# A minibinder against a GCN5 family acetyltransferase

The starting design was a 63-residue minibinder that laid two helices and a short tail against a GCN5 family acetyltransferase from Gammaproteobacteria. All structures and binding effects described here were computed, not measured.

Target sequence: MPRIRKEQLSRNHHRAGFDCGVEELNTFIRNTARRQDERHLVRTTVLVDVDHPERILAYYSTAPCEIAPPPGVRAWRNDPHPVPFLRMARLASDLSVRGRGFGELALLAAIEDAATISRGFTAIGGLVVDAKDQHAAVFYERFGFVRIEKAGLQLFMPIQDCVSLMDEPGA

Starting design: SRKEMEILFEALRKKLNEAGSEFYEIKNSKEANTEAGVARMAELWQMMRETFAEIMKKFYLRN

The two are predicted to dock like this:
Amino acid sequence: MPRIRKEQLSRNHHRAGFDCGVEELNTFIRNTARRQDERHLVRTTVLVDVDHPERILAYYSTAPCEIAPPPGVRAWRNDPHPVPFLRMARLASDLSVRGRGFGELALLAAIEDAATISRGFTAIGGLVVDAKDQHAAVFYERFGFVRIEKAGLQLFMPIQDCVSLMDEPGA
Amino acid sequence: SRKEMEILFEALRKKLNEAGSEFYEIKNSKEANTEAGVARMAELWQMMRETFAEIMKKFYLRN
């Protein structure tokens, strides 16, 4: 298991070699992600082995969003105003590291991003994720994410939980 | 070594996956509305927090 660092996607990363087995996600990192970052639409973050930092092991993409408070979600106490969130729109790991926990590491990295924004830059309600299917939604639920709508594919983690997961126990 | 770190990471992942799976099962059951179920979910959440913190500390190099 290598030591891992997250980095903003740059020209120094070998994008052409990335293959997660899903063509849409491969095409995004290869052709689109840097353009969207340069246009300030979507930030793409990569996970690298510190000893081989040119090779992309996994990536995730984030953007700001606003969410209307869903009924019955304890994080929103009948506040009708939209709440700003960090949204993770994409999450992928290379086939060479599939099943080795790089999806979990990328998710932790995105949770850390949300906590960092909240502590130093602006108030946000937490981290929102878009699951492609119910199998992906169950993955997020097992990590403490809550569905915004019943049986829906959008889930969130409240900022209190994002911060809690990044703190040492008892802090 | 990288091999020793891989063994440790797999152990932490297993602990995380087991806690998260039980949390999910309780949350989607009638037990979620009982005092025992609520207490167990809180325990599992704390185990998940501690496991995440250890993974971040040992495997994730912060800038």

The binder's first helix ran from the target's Met1 past Gly101 to Phe143. Its second helix covered the target's hydrophobic Leu108, Phe143 and Leu165, and its tail paired with the target strand at Ile4. Each round made one or more swaps in the parent, the best design so far.

## The second helix and the tail

Round 1 made I55N in the second helix, where Ile55 only grazed the target's Leu105 and Leu108. Following the swap, the complex showed greatly impaired predicted binding. The binder could not be placed reliably, leaving no new contacts to read. A polar amide may have been costly beside these leucines.

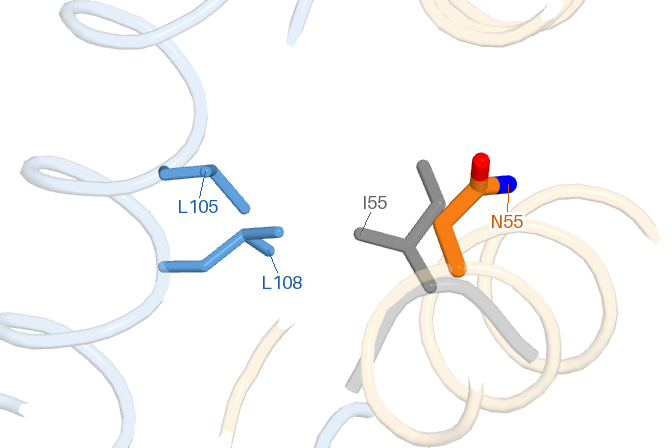
I55N beside target Leu105 and Leu108, with the old side chain gray, the new one orange and target residues blue. These views use one predicted model apiece and draw its polar contacts as dashes; the text follows the consensus of the predictions, so the two can differ.

Round 2 made L61D in the tail, where Leu61 touched the target's Val50 and shared a backbone hydrogen bond with Ile4. Binding was expected to increase, and this variant became the parent. Asp61 kept both contacts and added salt bridges to the target's Arg3 and Arg5, suggesting that an acid suited this basic strand.

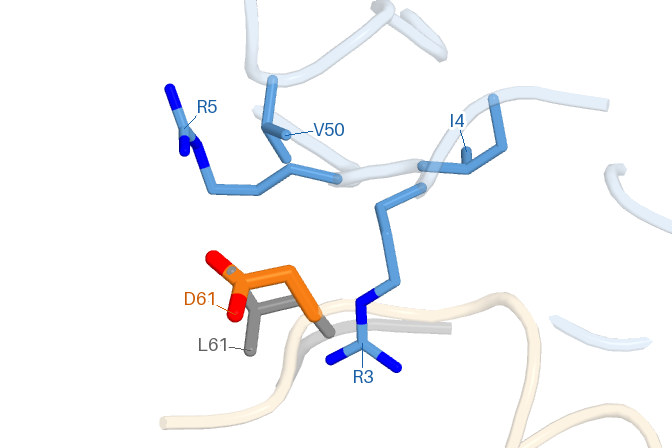
L61D with target Arg3, Ile4, Arg5 and Val50.

## The hydrophobic faces of the helices

Round 3 combined F52D and I55L. The binder's Phe52 had rested on target Leu108, Phe143 and Leu165, and its Ile55 on Leu108. Judged against the parent, the pair conferred sharply diminished predicted binding, with no trustworthy placement. Burying a charge was the likelier cause, although neither swap was tested alone.

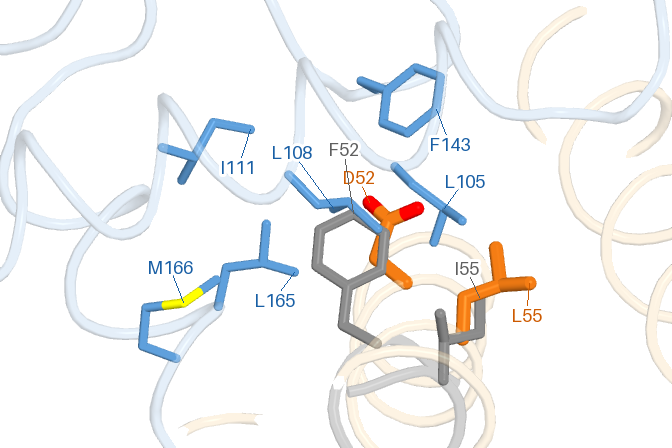
F52D and I55L near target Leu108, Phe143 and Leu165.

Round 4 paired F9Q with K57L. In the first helix, Phe9 had lain against target Met1, Gly101 and Leu105, while Lys57 in the second merely brushed target Arg3. This binder was predicted to bind far more weakly than the parent, and its position was uncertain. Loss of the ring may have mattered, but K57L could have contributed.

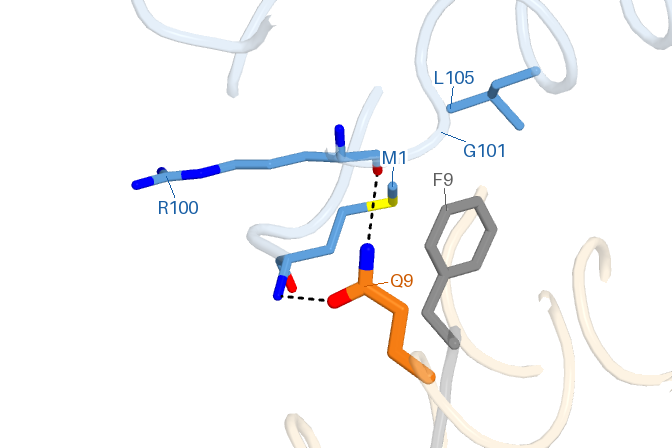
F9Q with target Met1, Arg100, Gly101 and Leu105.

Round 5 made F52I, replacing the ring that met target Leu108, Phe143 and Leu165. The modelled binder held the target much more tightly and became the parent. Ile52 kept both leucines and traded Phe143 for Met166. Elsewhere, binder Ser21 gained a hydrogen bond to target Arg142, and binder Trp45 settled against Ser164. A smaller side chain that remained hydrophobic perhaps let the helices seat better.

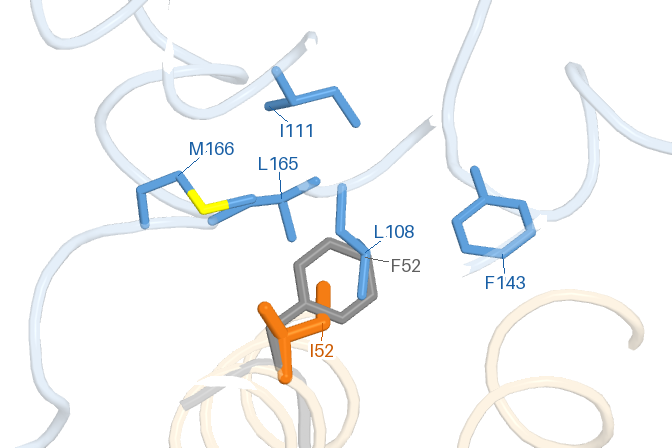
F52I among target Leu108, Phe143, Leu165 and Met166.

Round 6 made F9H, changing the ring beside target Met1, Gly101 and Leu105. According to the prediction, the binder was about as good at holding the target, so Phe9 stayed. His9 kept Met1 and Gly101, lost Leu105 and hydrogen-bonded to the backbone of target Arg100. A flat, more polar ring apparently could do similar work.

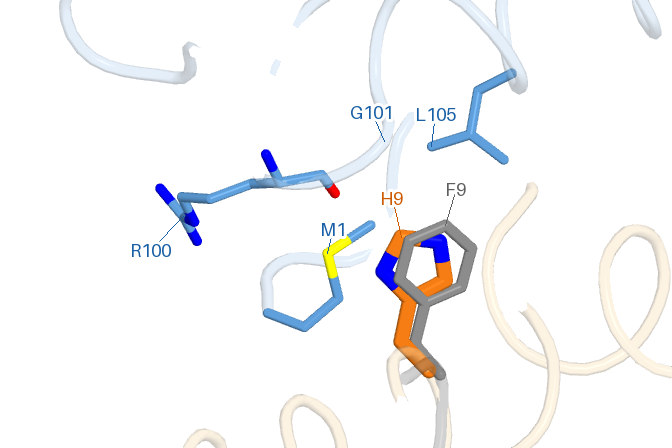
F9H with target Met1, Arg100, Gly101 and Leu105.

Round 7 made W45S in the second helix. Trp45 had covered target Asp161, Ser164 and Leu165 and hydrogen-bonded to Ser164. Following the swap, predicted binding was impaired, and the parent stood. Ser45 made no lasting contact, probably because it was too short to reach the surface the indole had covered.

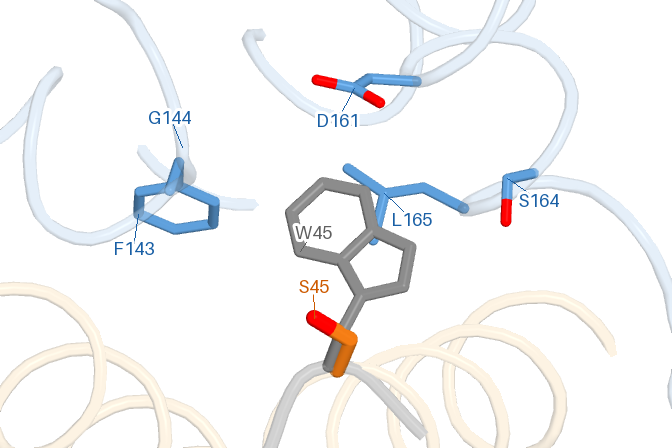
W45S near target Asp161, Ser164 and Leu165.

## Around the target's amino terminus

Round 8 made Y60V in the tail. Tyr60 had touched target Ile4, Leu47 and Leu105, with a hydrogen bond to the Leu105 backbone. Binding was expected to stay roughly level, and the swap was not kept. Val60 made only a backbone hydrogen bond to target Arg3, and binder Asp61 lost its bridge to Arg5. The contacts did not explain why these losses cost so little.

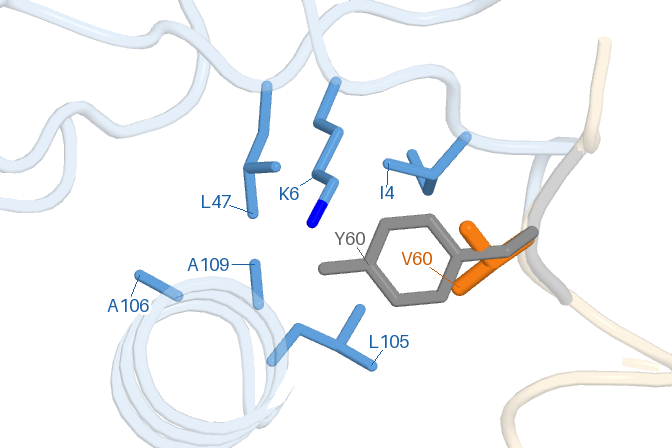
Y60V with target Ile4, Lys6, Leu47 and Leu105.

Round 9 combined R2I and F9V. Binder Arg2 had bridged to target Asp49 and Asp51, touched Pro2 and shared a backbone hydrogen bond with Met1, while binder Phe9 met Met1, Gly101 and Leu105. Against the parent, the pair conferred greatly diminished predicted binding. Ile2 had no stable partner, Val9 reached only Met1, and binder Glu6 lost its bridge to target Arg100. Lost charge pairing and lost packing could both have contributed.

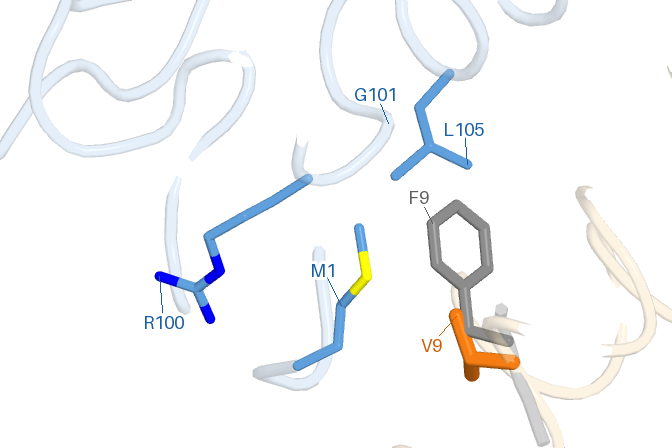
F9V with target Met1, Arg100, Gly101 and Leu105.

## Toward the target's carboxyl terminus

Round 10 made M56Q in the second helix, where Met56 leaned on target Leu108. This binder was predicted to bind more weakly than the parent. Gln56 left Leu108 and only skimmed target Glu112 and Met166. Since the two side chains are similar in length, hydrophobic character was probably what mattered.

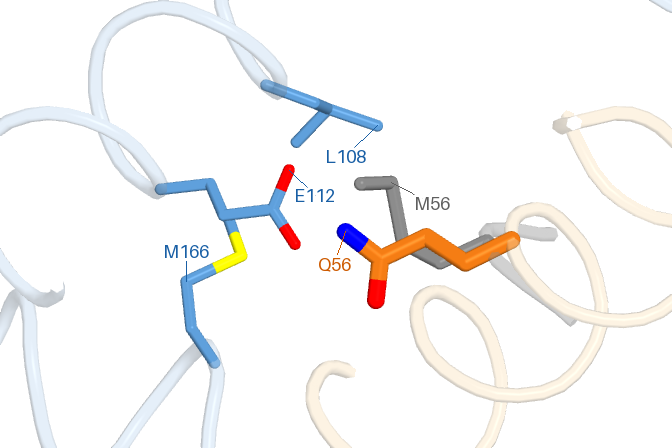
M56Q with target Leu108, Glu112 and Met166.

Round 11 paired R49P with E50D. Binder Arg49 had lain along target Ser164, Leu165 and Pro169, hydrogen-bonding to the Ser164 backbone, and binder Glu50 had touched Pro169. With both swaps, the modelled binder held the target far more loosely. Pro49 retained only Leu165, while Asp50 still met Pro169. Proline, which lacks a backbone amide hydrogen, plausibly disturbed the helix, though its effect was not isolated.

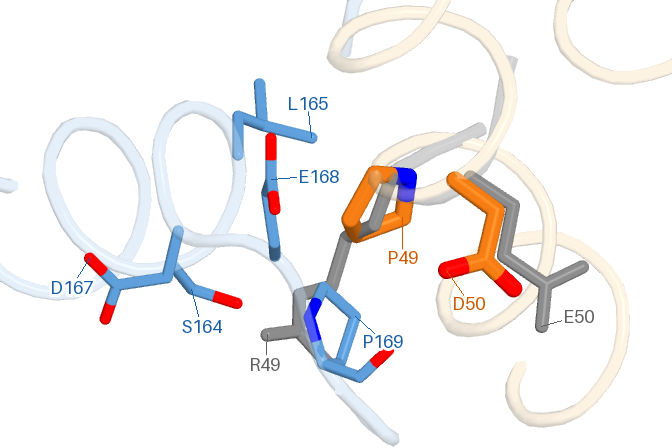
R49P and E50D near target Ser164, Leu165 and Pro169.

## The helices and their neighbouring target loops

Round 12 made F9E at the ring contacting target Met1, Gly101 and Leu105. According to the prediction, the binder became much worse at holding the target. Glu9 touched only Met1, and the salt bridges from binder Glu6 to target Arg100 and binder Arg13 to target Glu104 disappeared. A charge in this largely nonpolar site probably unsettled the first helix.

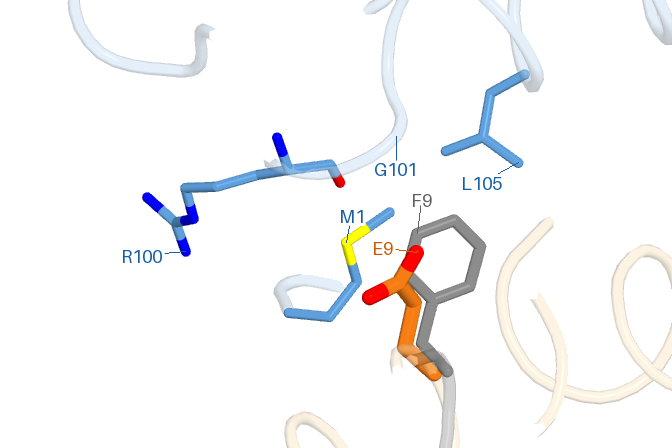
F9E with target Met1, Arg100, Gly101 and Leu105.

Round 13 made A53L in the second helix, where Ala53 touched target Pro169. Following the swap, predicted binding was essentially unchanged, and alanine stayed. Leu53 reached target Met166, Asp167 and Glu168, but binder Glu50 lost Pro169. The extra bulk seemed only to exchange one set of edge contacts for another.

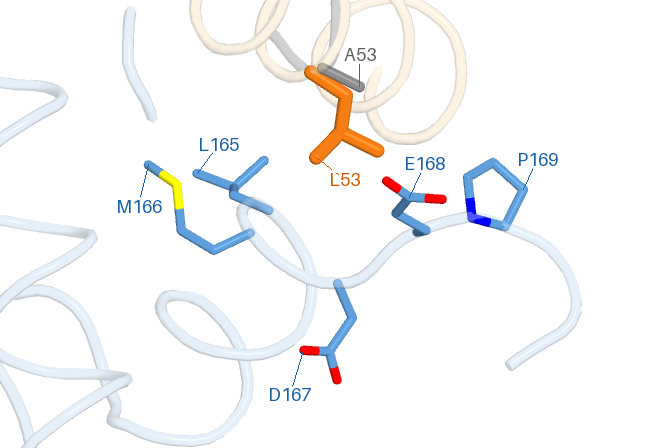
A53L beside target Met166, Asp167, Glu168 and Pro169.

Round 14 combined R13I and F23R in the first helix. Arg13 had touched target Gly101, bridged to Glu104 and hydrogen-bonded to the Gly99 backbone, whereas Phe23 had no persistent target contact. Binding was expected to increase, and both swaps entered the parent. Ile13 rested on Gly101 and Glu104, and Arg23 just reached target Gly144.

Binder Met5, Glu10 and Asn17 gained, respectively, packing against target Met1, a salt bridge to Arg100 and a hydrogen bond to Glu104, although binder Ile52 and Tyr60 lost some packing. The first helix may have seated more favorably, but neither swap could be credited alone.

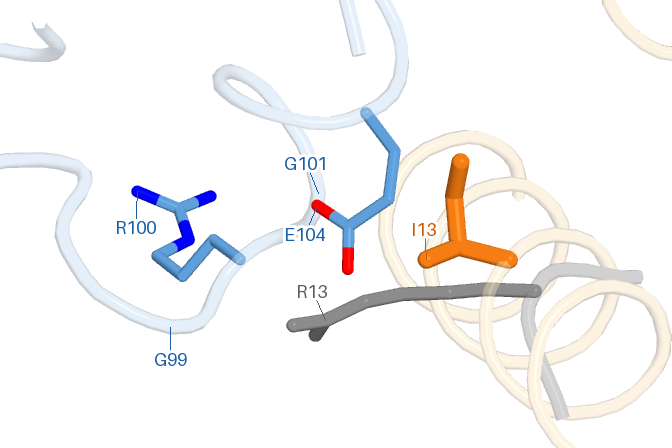
R13I with target Gly99, Arg100, Gly101 and Glu104.

Round 15 made F9D, where Phe9 now touched target Phe102 as well as Met1, Gly101 and Leu105. Judged against the parent, the swap conferred diminished predicted binding. Asp9 found no steady partner, and binder Arg2 lost its hold on target Met1, Pro2 and Asp49. Binder Ile7 and Leu8 met Phe102 instead, suggesting that the helix shifted to keep the charge out of the site.

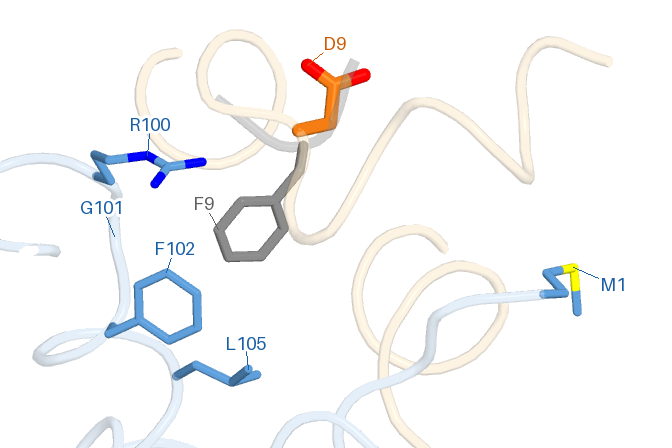
F9D with target Met1, Gly101, Phe102 and Leu105.

## The tail on the basic strand

Round 16 made D61E. In this parent, Asp61 touched target Val50 and kept its backbone bond to Ile4, but no longer showed its salt bridges. The variant was predicted to bind about as strongly as the parent, which was retained. Glu61 preserved both contacts and bridged to target Arg5, so either acid appeared to suit the position.

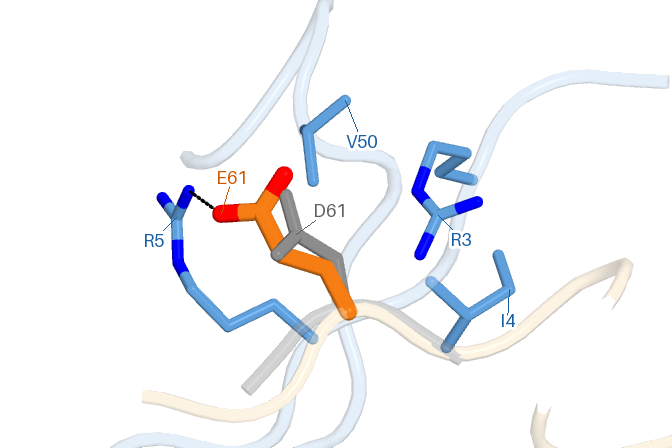
D61E with target Arg3, Ile4, Arg5 and Val50.

## The whole interface

The best design came from round 14. It carried R13I, F23R, F52I and L61D and was predicted to bind far better than the start, with a confidently modelled interface.

Final design: SRKEMEILFEALIKKLNEAGSERYEIKNSKEANTEAGVARMAELWQMMRETIAEIMKKFYDRN

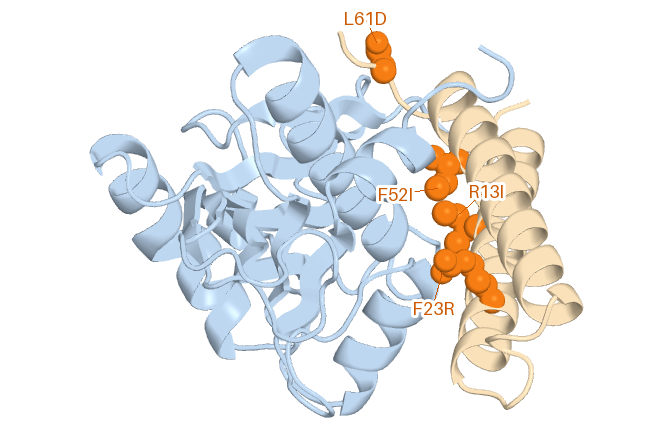
The final complex, with the target pale blue, the binder pale orange and side chains that differ from the start as orange spheres.

The predictions favored a hydrophobic second helix over the target's Leu108 and Leu165, with bulky Trp45, isoleucine rather than phenylalanine at 52, and nonpolar residues at 55 and 56. On the first helix they favored a ring at position 9, phenylalanine or histidine, against target Met1 and Gly101, along with Ile13 and Arg23 as a pair. In the tail they favored an acid at 61, near target Arg3 and Arg5. Binder positions 53 and 60 tolerated the swaps tried.

The predictions argued against acids at binder position 9, polar amides at 55 or 56, and shrinking Trp45 to serine. On the less direct evidence of paired swaps, they also favored keeping Arg2 and avoiding a charge at 52 or a proline at 49.